Designing a minibinder against a PqqD family chaperone

The target is a PqqD family peptide modification chaperone from Sphingomonas sp.

Target sequence: MISAGDTVVQHEATLCSALDDDLIMIDVANGKYLTIDAIGAAIWQAIARPITVADLVEGLADHYAASREQIHVDVLAFLDNLASRGLVRIVPG

Starting binder: EEEEEEEILRKFFKIIKKAIREAREEEEEEEEEEEEEEYTTIYVFSAFKDEDGEPVLTIERTRPNGKRGRTSRRRLPISEEDYDLLLYVRRRYR

Here is the predicted structure of the unmutated complex.
């Protein structure tokens, strides 16, 4: 389970391509393809370089009308899902 | 070659874009029931052959912050050509 103090970053071998506001990703470990919506794509872009979950949430809060608490919950759930697929690396804080 | 690979990827994304459009039409109905909750949505696609040997594309919608009952799964029939293309992309980038 990811916490606000953890550092997250894209896994180096992840292949992706933009589709309008969405992002298409190849989940090579599981032989599947993923598409994430515009909110998920923004999160993915923000973790192109290592960043703490706390800083990620702060950065997103500047661009979205949703509450900081709502952004935090969405970010944790999204990152946890991607980490379970091997698409995100997590360094515990 | 490089030109051939670009054509293959273009076709691959075309298949996935069509599948996304169909999945989003189903999503609109579910959103009305859920009273305008904000979600990050992930669509997971996998290509396989069913029990009868027919090629299919499975589309699974997942909302990581949603309730477990909101996961949906569909099977979209695809051609052998599209199936082979999807497998080629998967193998090429494995």
């Amino acid at each position: 389970m990811i916490s606000a103090g953890d550092t997250v970053v894209q896994h180096e071998a992840t292949l992706c391509s933009a589709l309008d506001d969405d992002l298409i990703m190849i989940d090579v470990a599981n032989g599947k393809y993923l598409t994430i919506d515009a909110i998920g794509a923004a999160i993915w872009q923000a973790i192109a370089r290592p960043i703490t979950v706390a800083d990620l949430v702060e950065g997103l809060a500047d661009h979205y009308a949703a509450s900081r608490e709502q952004i935090h919950v969405d970010v944790l759930a999204f990152l946890d899902n991607l980490a379970s697929r091997g698409l995100v690396r997590i360094v515990p804080g | 070659e490089e030109e051939e690979e670009e054509e293959i990827l273009r076709k691959f994304f075309k298949i996935i874009k069509k599948a996304i459009r169909e999945a989003r039409e189903e999503e609109e109905e579910e959103e009305e029931e859920e009273e305008e909750e904000e979600y990050t949505t992930i669509y997971v696609f996998s290509a396989f052959k069913d029990e009868d040997g027919e090629p299919v594309l499975t589309i699974e919608r997942t909302r990581p912050n949603g309730k477990r009952g909101r996961t949906s799964r569909r099977r979209l029939p695809i051609s052998e050509e599209d199936y082979d293309l999807l497998l080629y992309v998967r193998r090429r980038y494995r």

All structures and binding outcomes described here are computed, not measured.

For this binder, T40I+F45Y is predicted to help binding. In a binder loop, I40 keeps threonine's contacts with target I39 and F78 and also reaches D74. On the first strand, Y45 preserves the backbone pairing with target Y33 while adding contact with L34 and a hydrogen bond to T35. A greasier side chain at 40 and a hydroxyl at 45 could each contribute. Both are carried forward.

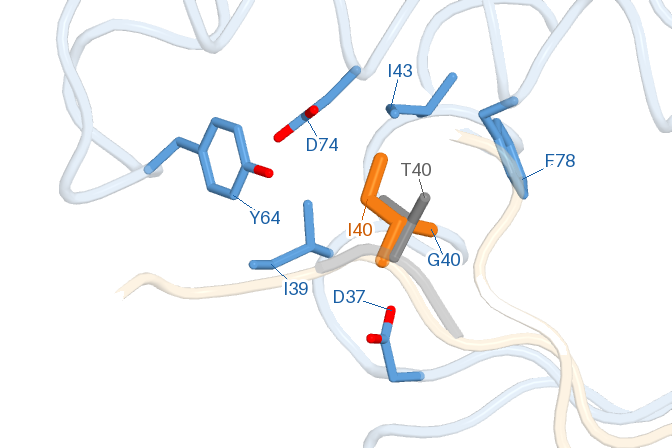
T40I beside target I39, D74 and F78, with the old side chain gray, the new one orange and target residues blue. Dashes in these pictures mark polar contacts in a single prediction; some don't hold up in repeat predictions, and the text doesn't count them.

Predicted affinity following Y93I turns out essentially unchanged. Tyrosine on the binder's second helix rests against target L15, and isoleucine touches I26 and V28 as well. The wider hydrophobic contact brings no evident benefit, so Y93 stays.

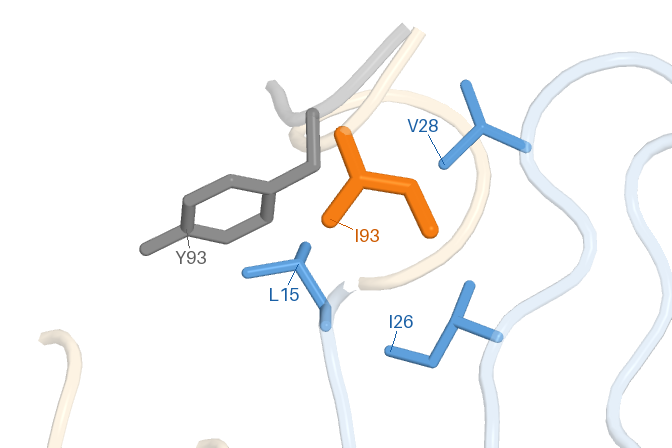
Y93I with target L15, I26 and V28.

Under F13G+K17A, the computed affinity hardly moves. On the first helix, glycine gives up the ring's packing against target S17 and I24, while alanine still meets L19. Binder L9 now contacts target S17 and I26, which may compensate. Neither mutation is kept.

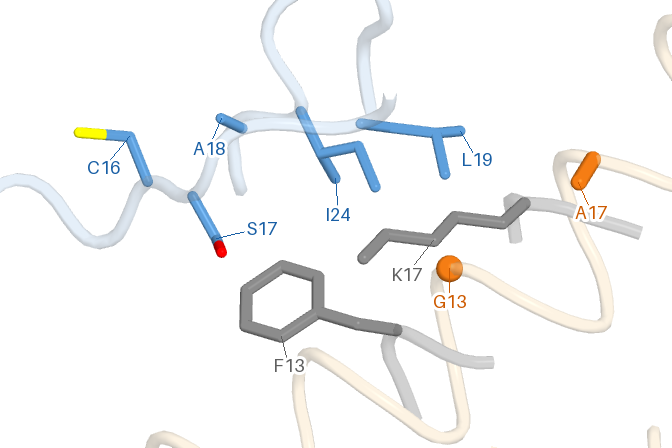
F13G+K17A near target S17, L19 and I24.

The P64I+N65A mutant should bind the target about as well as the running best does. Loop residue I64 retains proline's contacts with target A77 and F78 and adds D74. Alanine loses asparagine's hydrogen bond to D74, but the backbone of binder G66 supplies one, perhaps evening the trade. The running best stands.

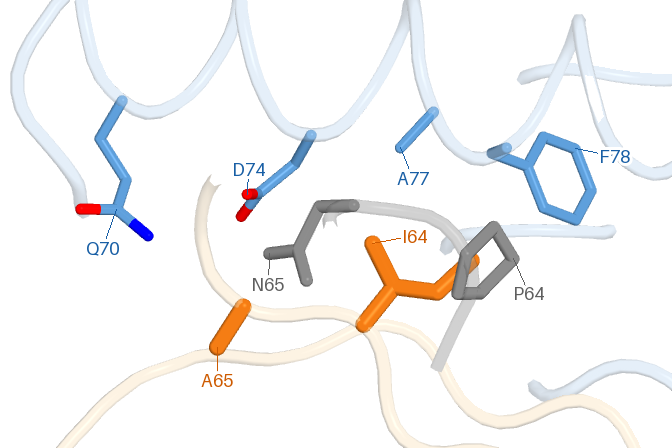
P64I+N65A near target D74, A77 and F78, with the old binder superposed on the new pose.

On this prediction, E38F+Y43H would make binding stronger. Loop residue E38 touches only target I39, whereas phenylalanine also reaches L60, Y64, A66, I71 and D74. Strand position 43 keeps its backbone bond to target T35. Replacing a carboxylate with an aromatic ring in this largely hydrophobic pocket is the likelier cause, though it is not tested alone. Both mutations join the running best.

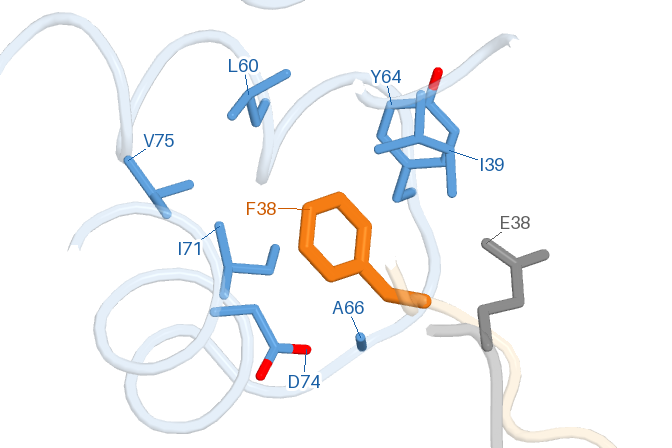
E38F among target I39, L60, Y64, A66, I71 and D74.

For this binder, T62I+N65A is modelled as roughly binding-neutral. T62, on the second strand, has no consistent target contact, and isoleucine merely grazes target R85. A65 lies against target D74 without asparagine's hydrogen bond, again hinting that this bond is dispensable. The pair is dropped.

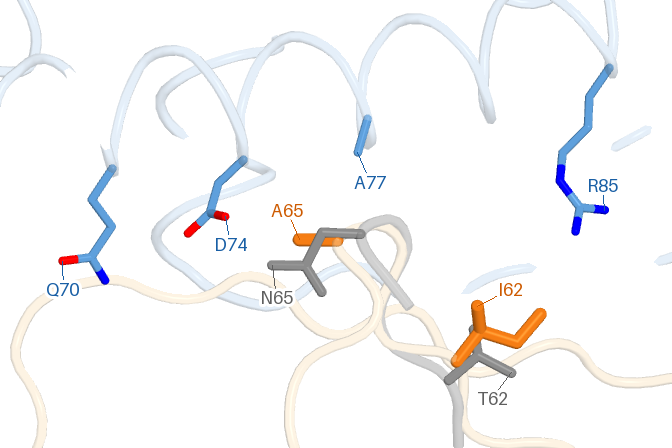
T62I+N65A with target D74, A77 and R85.

Computed affinity following N65A+Y93L comes out about the same. A65 again exchanges its hydrogen bond to target D74 for simple contact. Leucine at 93, like isoleucine earlier, extends from target L15 to I26 and V28, suggesting that this patch accepts several hydrophobic shapes. The running best is unchanged.

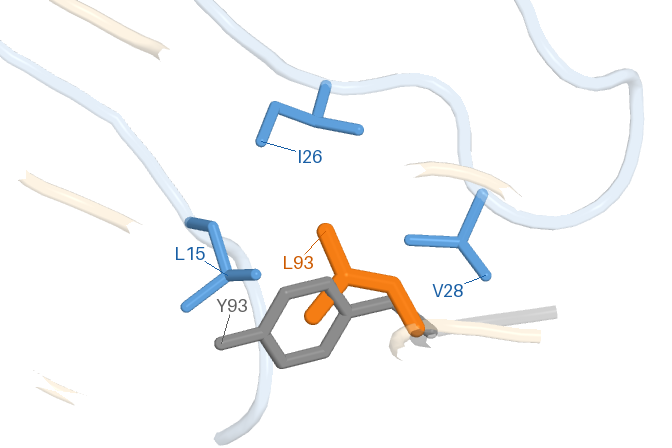
Y93L against target L15, I26 and V28.

Under E37K+I42H, the predicted affinity moves sharply downward. Loop residue 37 goes from resting on target A65 to only brushing it. On the first strand, I42 nestles against target L34, F78 and N81, but histidine loses these and touches I36 instead. The binder's I40 also leaves target I39, and its Y45 loses the bond to T35. A polar ring probably fits poorly at 42, although the charge reversal at 37 may contribute. Both are discarded.

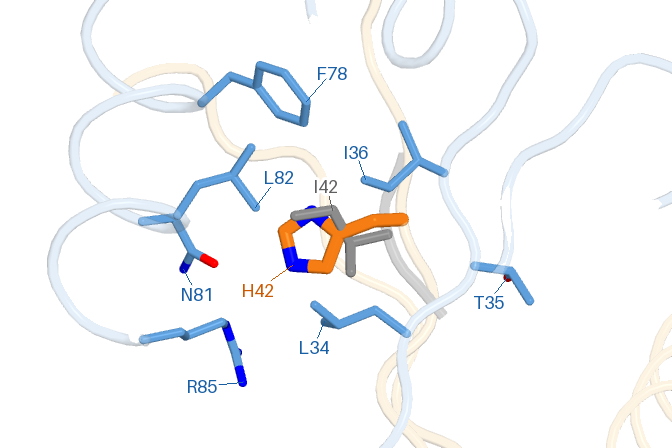
I42H amid target L34, I36, F78 and N81.

The Y39H mutant should bind much as the running best does. Either ring at this binder loop position only skims target D37 and I39, which probably explains the indifference. Y39 remains.

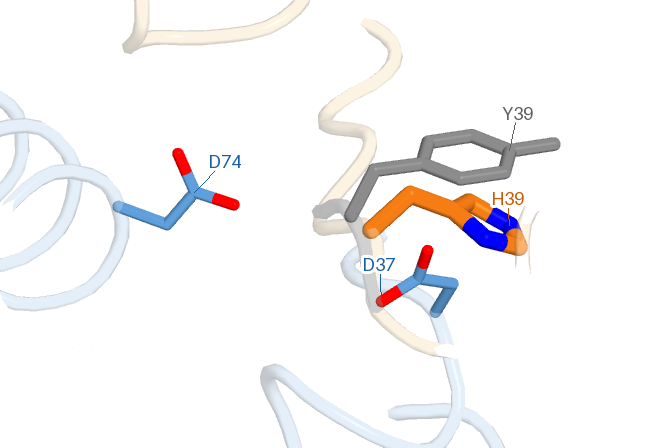
Y39H near target D37 and D74.

On this prediction, E37W+I42Y would make binding weaker. Tryptophan makes only glancing contact with target I39 and A65. Y42 keeps target L34, adds I36 and hydrogen-bonds to N81, but loses F78, and binder I40 again parts from target I39. As with histidine, a ring may be the wrong shape here, even with a new hydrogen bond, though W37 could share the blame. Neither is kept.

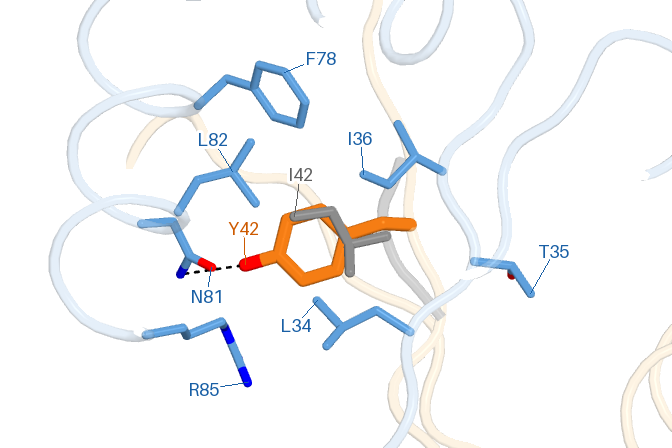
I42Y with target L34, I36, F78 and N81.

For this binder, I40K+K67Q is expected to hinder binding. Loop position 67 has no lasting target contact before or after. K40 still touches target I39 and F78 and forms a salt bridge with D37, but binder T41 loses its backbone hydrogen bonds to that same aspartate, and Y45 its bond to T35. The salt bridge seems a poor exchange for this network, and the running best holds.

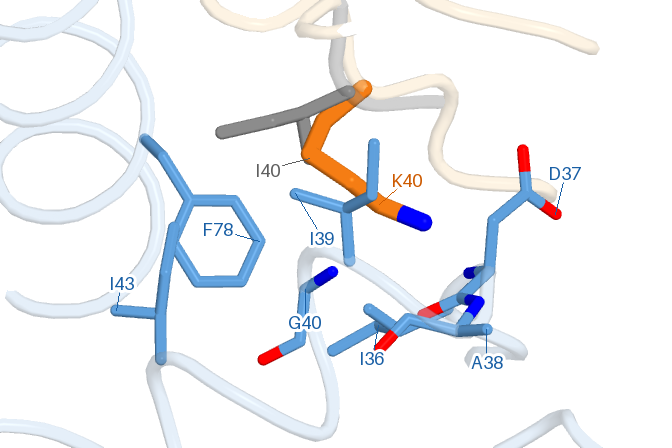
I40K beside target D37, I39 and F78.

Modelled affinity following I20L+R94Q turns out higher. On the first helix, I20 contacts target L19, I24 and T35, while leucine retains only T35. The terminal residue 94 just grazes target V28 in either form. Binder P64 gains contact with target N81, but the contacts do not really explain the improvement. Both mutations are carried forward.

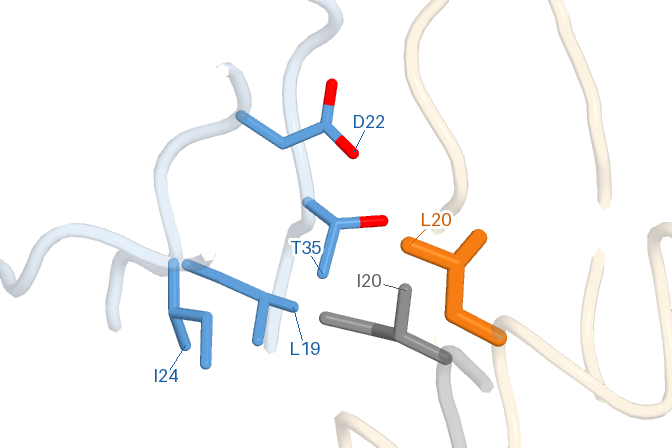
I20L near target L19, I24 and T35.

Under I42Y+V44F, the computed affinity drops steeply. Y42 keeps target F78 and reaches I36 and N81, but loses L34. Further along the strand, F44 stays on target L34 and swaps K32 for R85. The binder also loses contacts from I40 to target I39, P64 to N81 and L86 to Y33. Two larger rings may crowd the paired strands, and neither is retained.

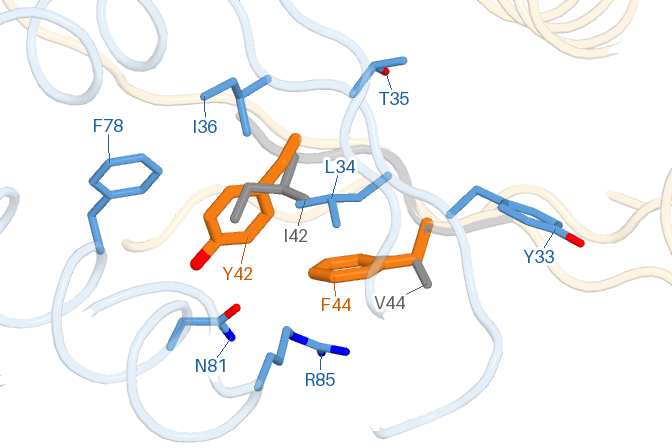
I42Y+V44F with target L34, I36, F78, N81 and R85.

The F13I mutant should bind the target more avidly than the running best. Isoleucine keeps the first helix's contact with target I24 and gives up S17, while distant binder R68 gains a salt bridge to target D74. Together with the earlier glycine variant, this suggests the ring is unnecessary, though the local contacts do not show why isoleucine does better. This mutation is adopted.

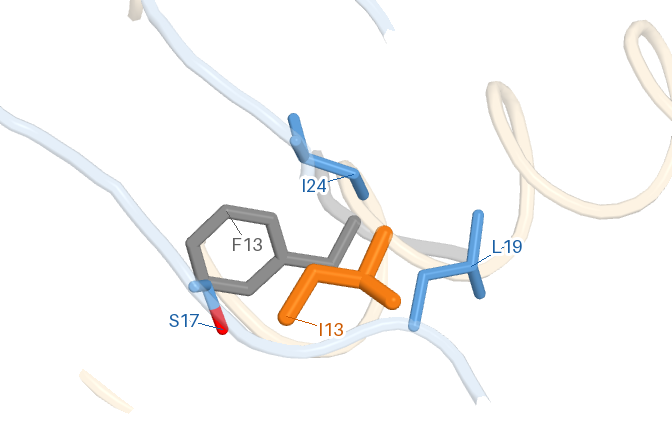
F13I with target S17, L19 and I24.

On this prediction, K17R+Y93L would make binding little different. Arginine reproduces lysine's contact with target L19 and its salt bridge to D20, and leucine matches tyrosine's current contacts with target L15 and I26. Both preserve the existing interactions, and neither is taken up.

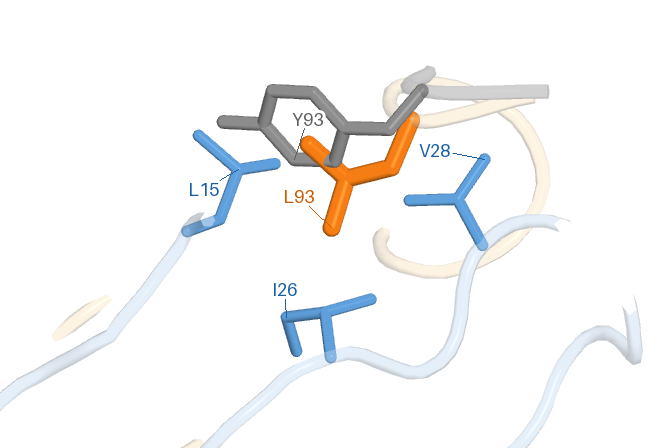
Y93L alongside target L15, I26 and V28.

For this binder, Y39H+P64I is predicted to be about binding-neutral. H39 again only skims the target. I64 keeps target A77 and F78 and trades N81 for D74. That aspartate gains a backbone hydrogen bond from binder G66 but loses its bonds to binder N65 and R68, so the changes may cancel. The running best stays.

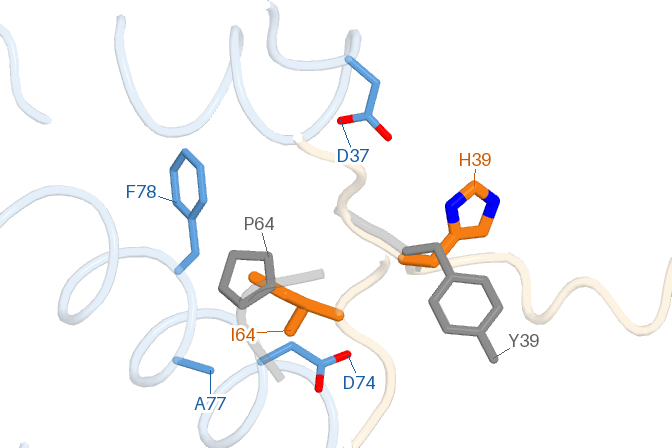
Y39H+P64I near target D37, D74, A77 and F78, with the old binder superposed on the new pose.

The best design overall carries F13I+I20L+E38F+T40I+Y43H+F45Y+R94Q. It is predicted to bind far better than the starting binder, and its interface is modelled with confidence.

Final binder: EEEEEEEILRKFIKIIKKALREAREEEEEEEEEEEEEFYITIHVYSAFKDEDGEPVLTIERTRPNGKRGRTSRRRLPISEEDYDLLLYVRRRYQ

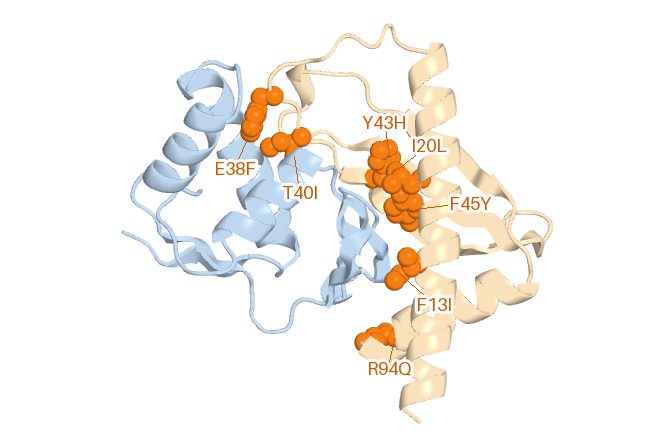
The final complex, with the target pale blue, the binder pale orange and side chains that differ from the start as orange spheres.

The predictions favor a binder whose residues 41, 43 and 45 pair through the backbone with target D37, T35 and Y33, with hydrophobic side chains anchored around that strand. They favor phenylalanine at 38 for the pocket formed by target I39, L60, Y64 and I71, isoleucine at 40 and 42 against target F78, and tyrosine at 45 to bond with target T35. These preferences come from combined mutations, so individual credit is uncertain. On the first helix, isoleucine at 13 beside target I24 is favored in its own right, and leucine at 20 as part of a pair. K17 and R24 meet target D20 and D22, though the charge at 17 may be optional.

Binder positions 39, 64, 65 and 93 appear tolerant of the substitutions tried. The predictions argue against rings at 42, especially alongside a bulkier residue at 44, and against lysine at 40. A new hydrogen bond or salt bridge seems not to pay when it disturbs the strand pairing or the hydrophobic packing around it.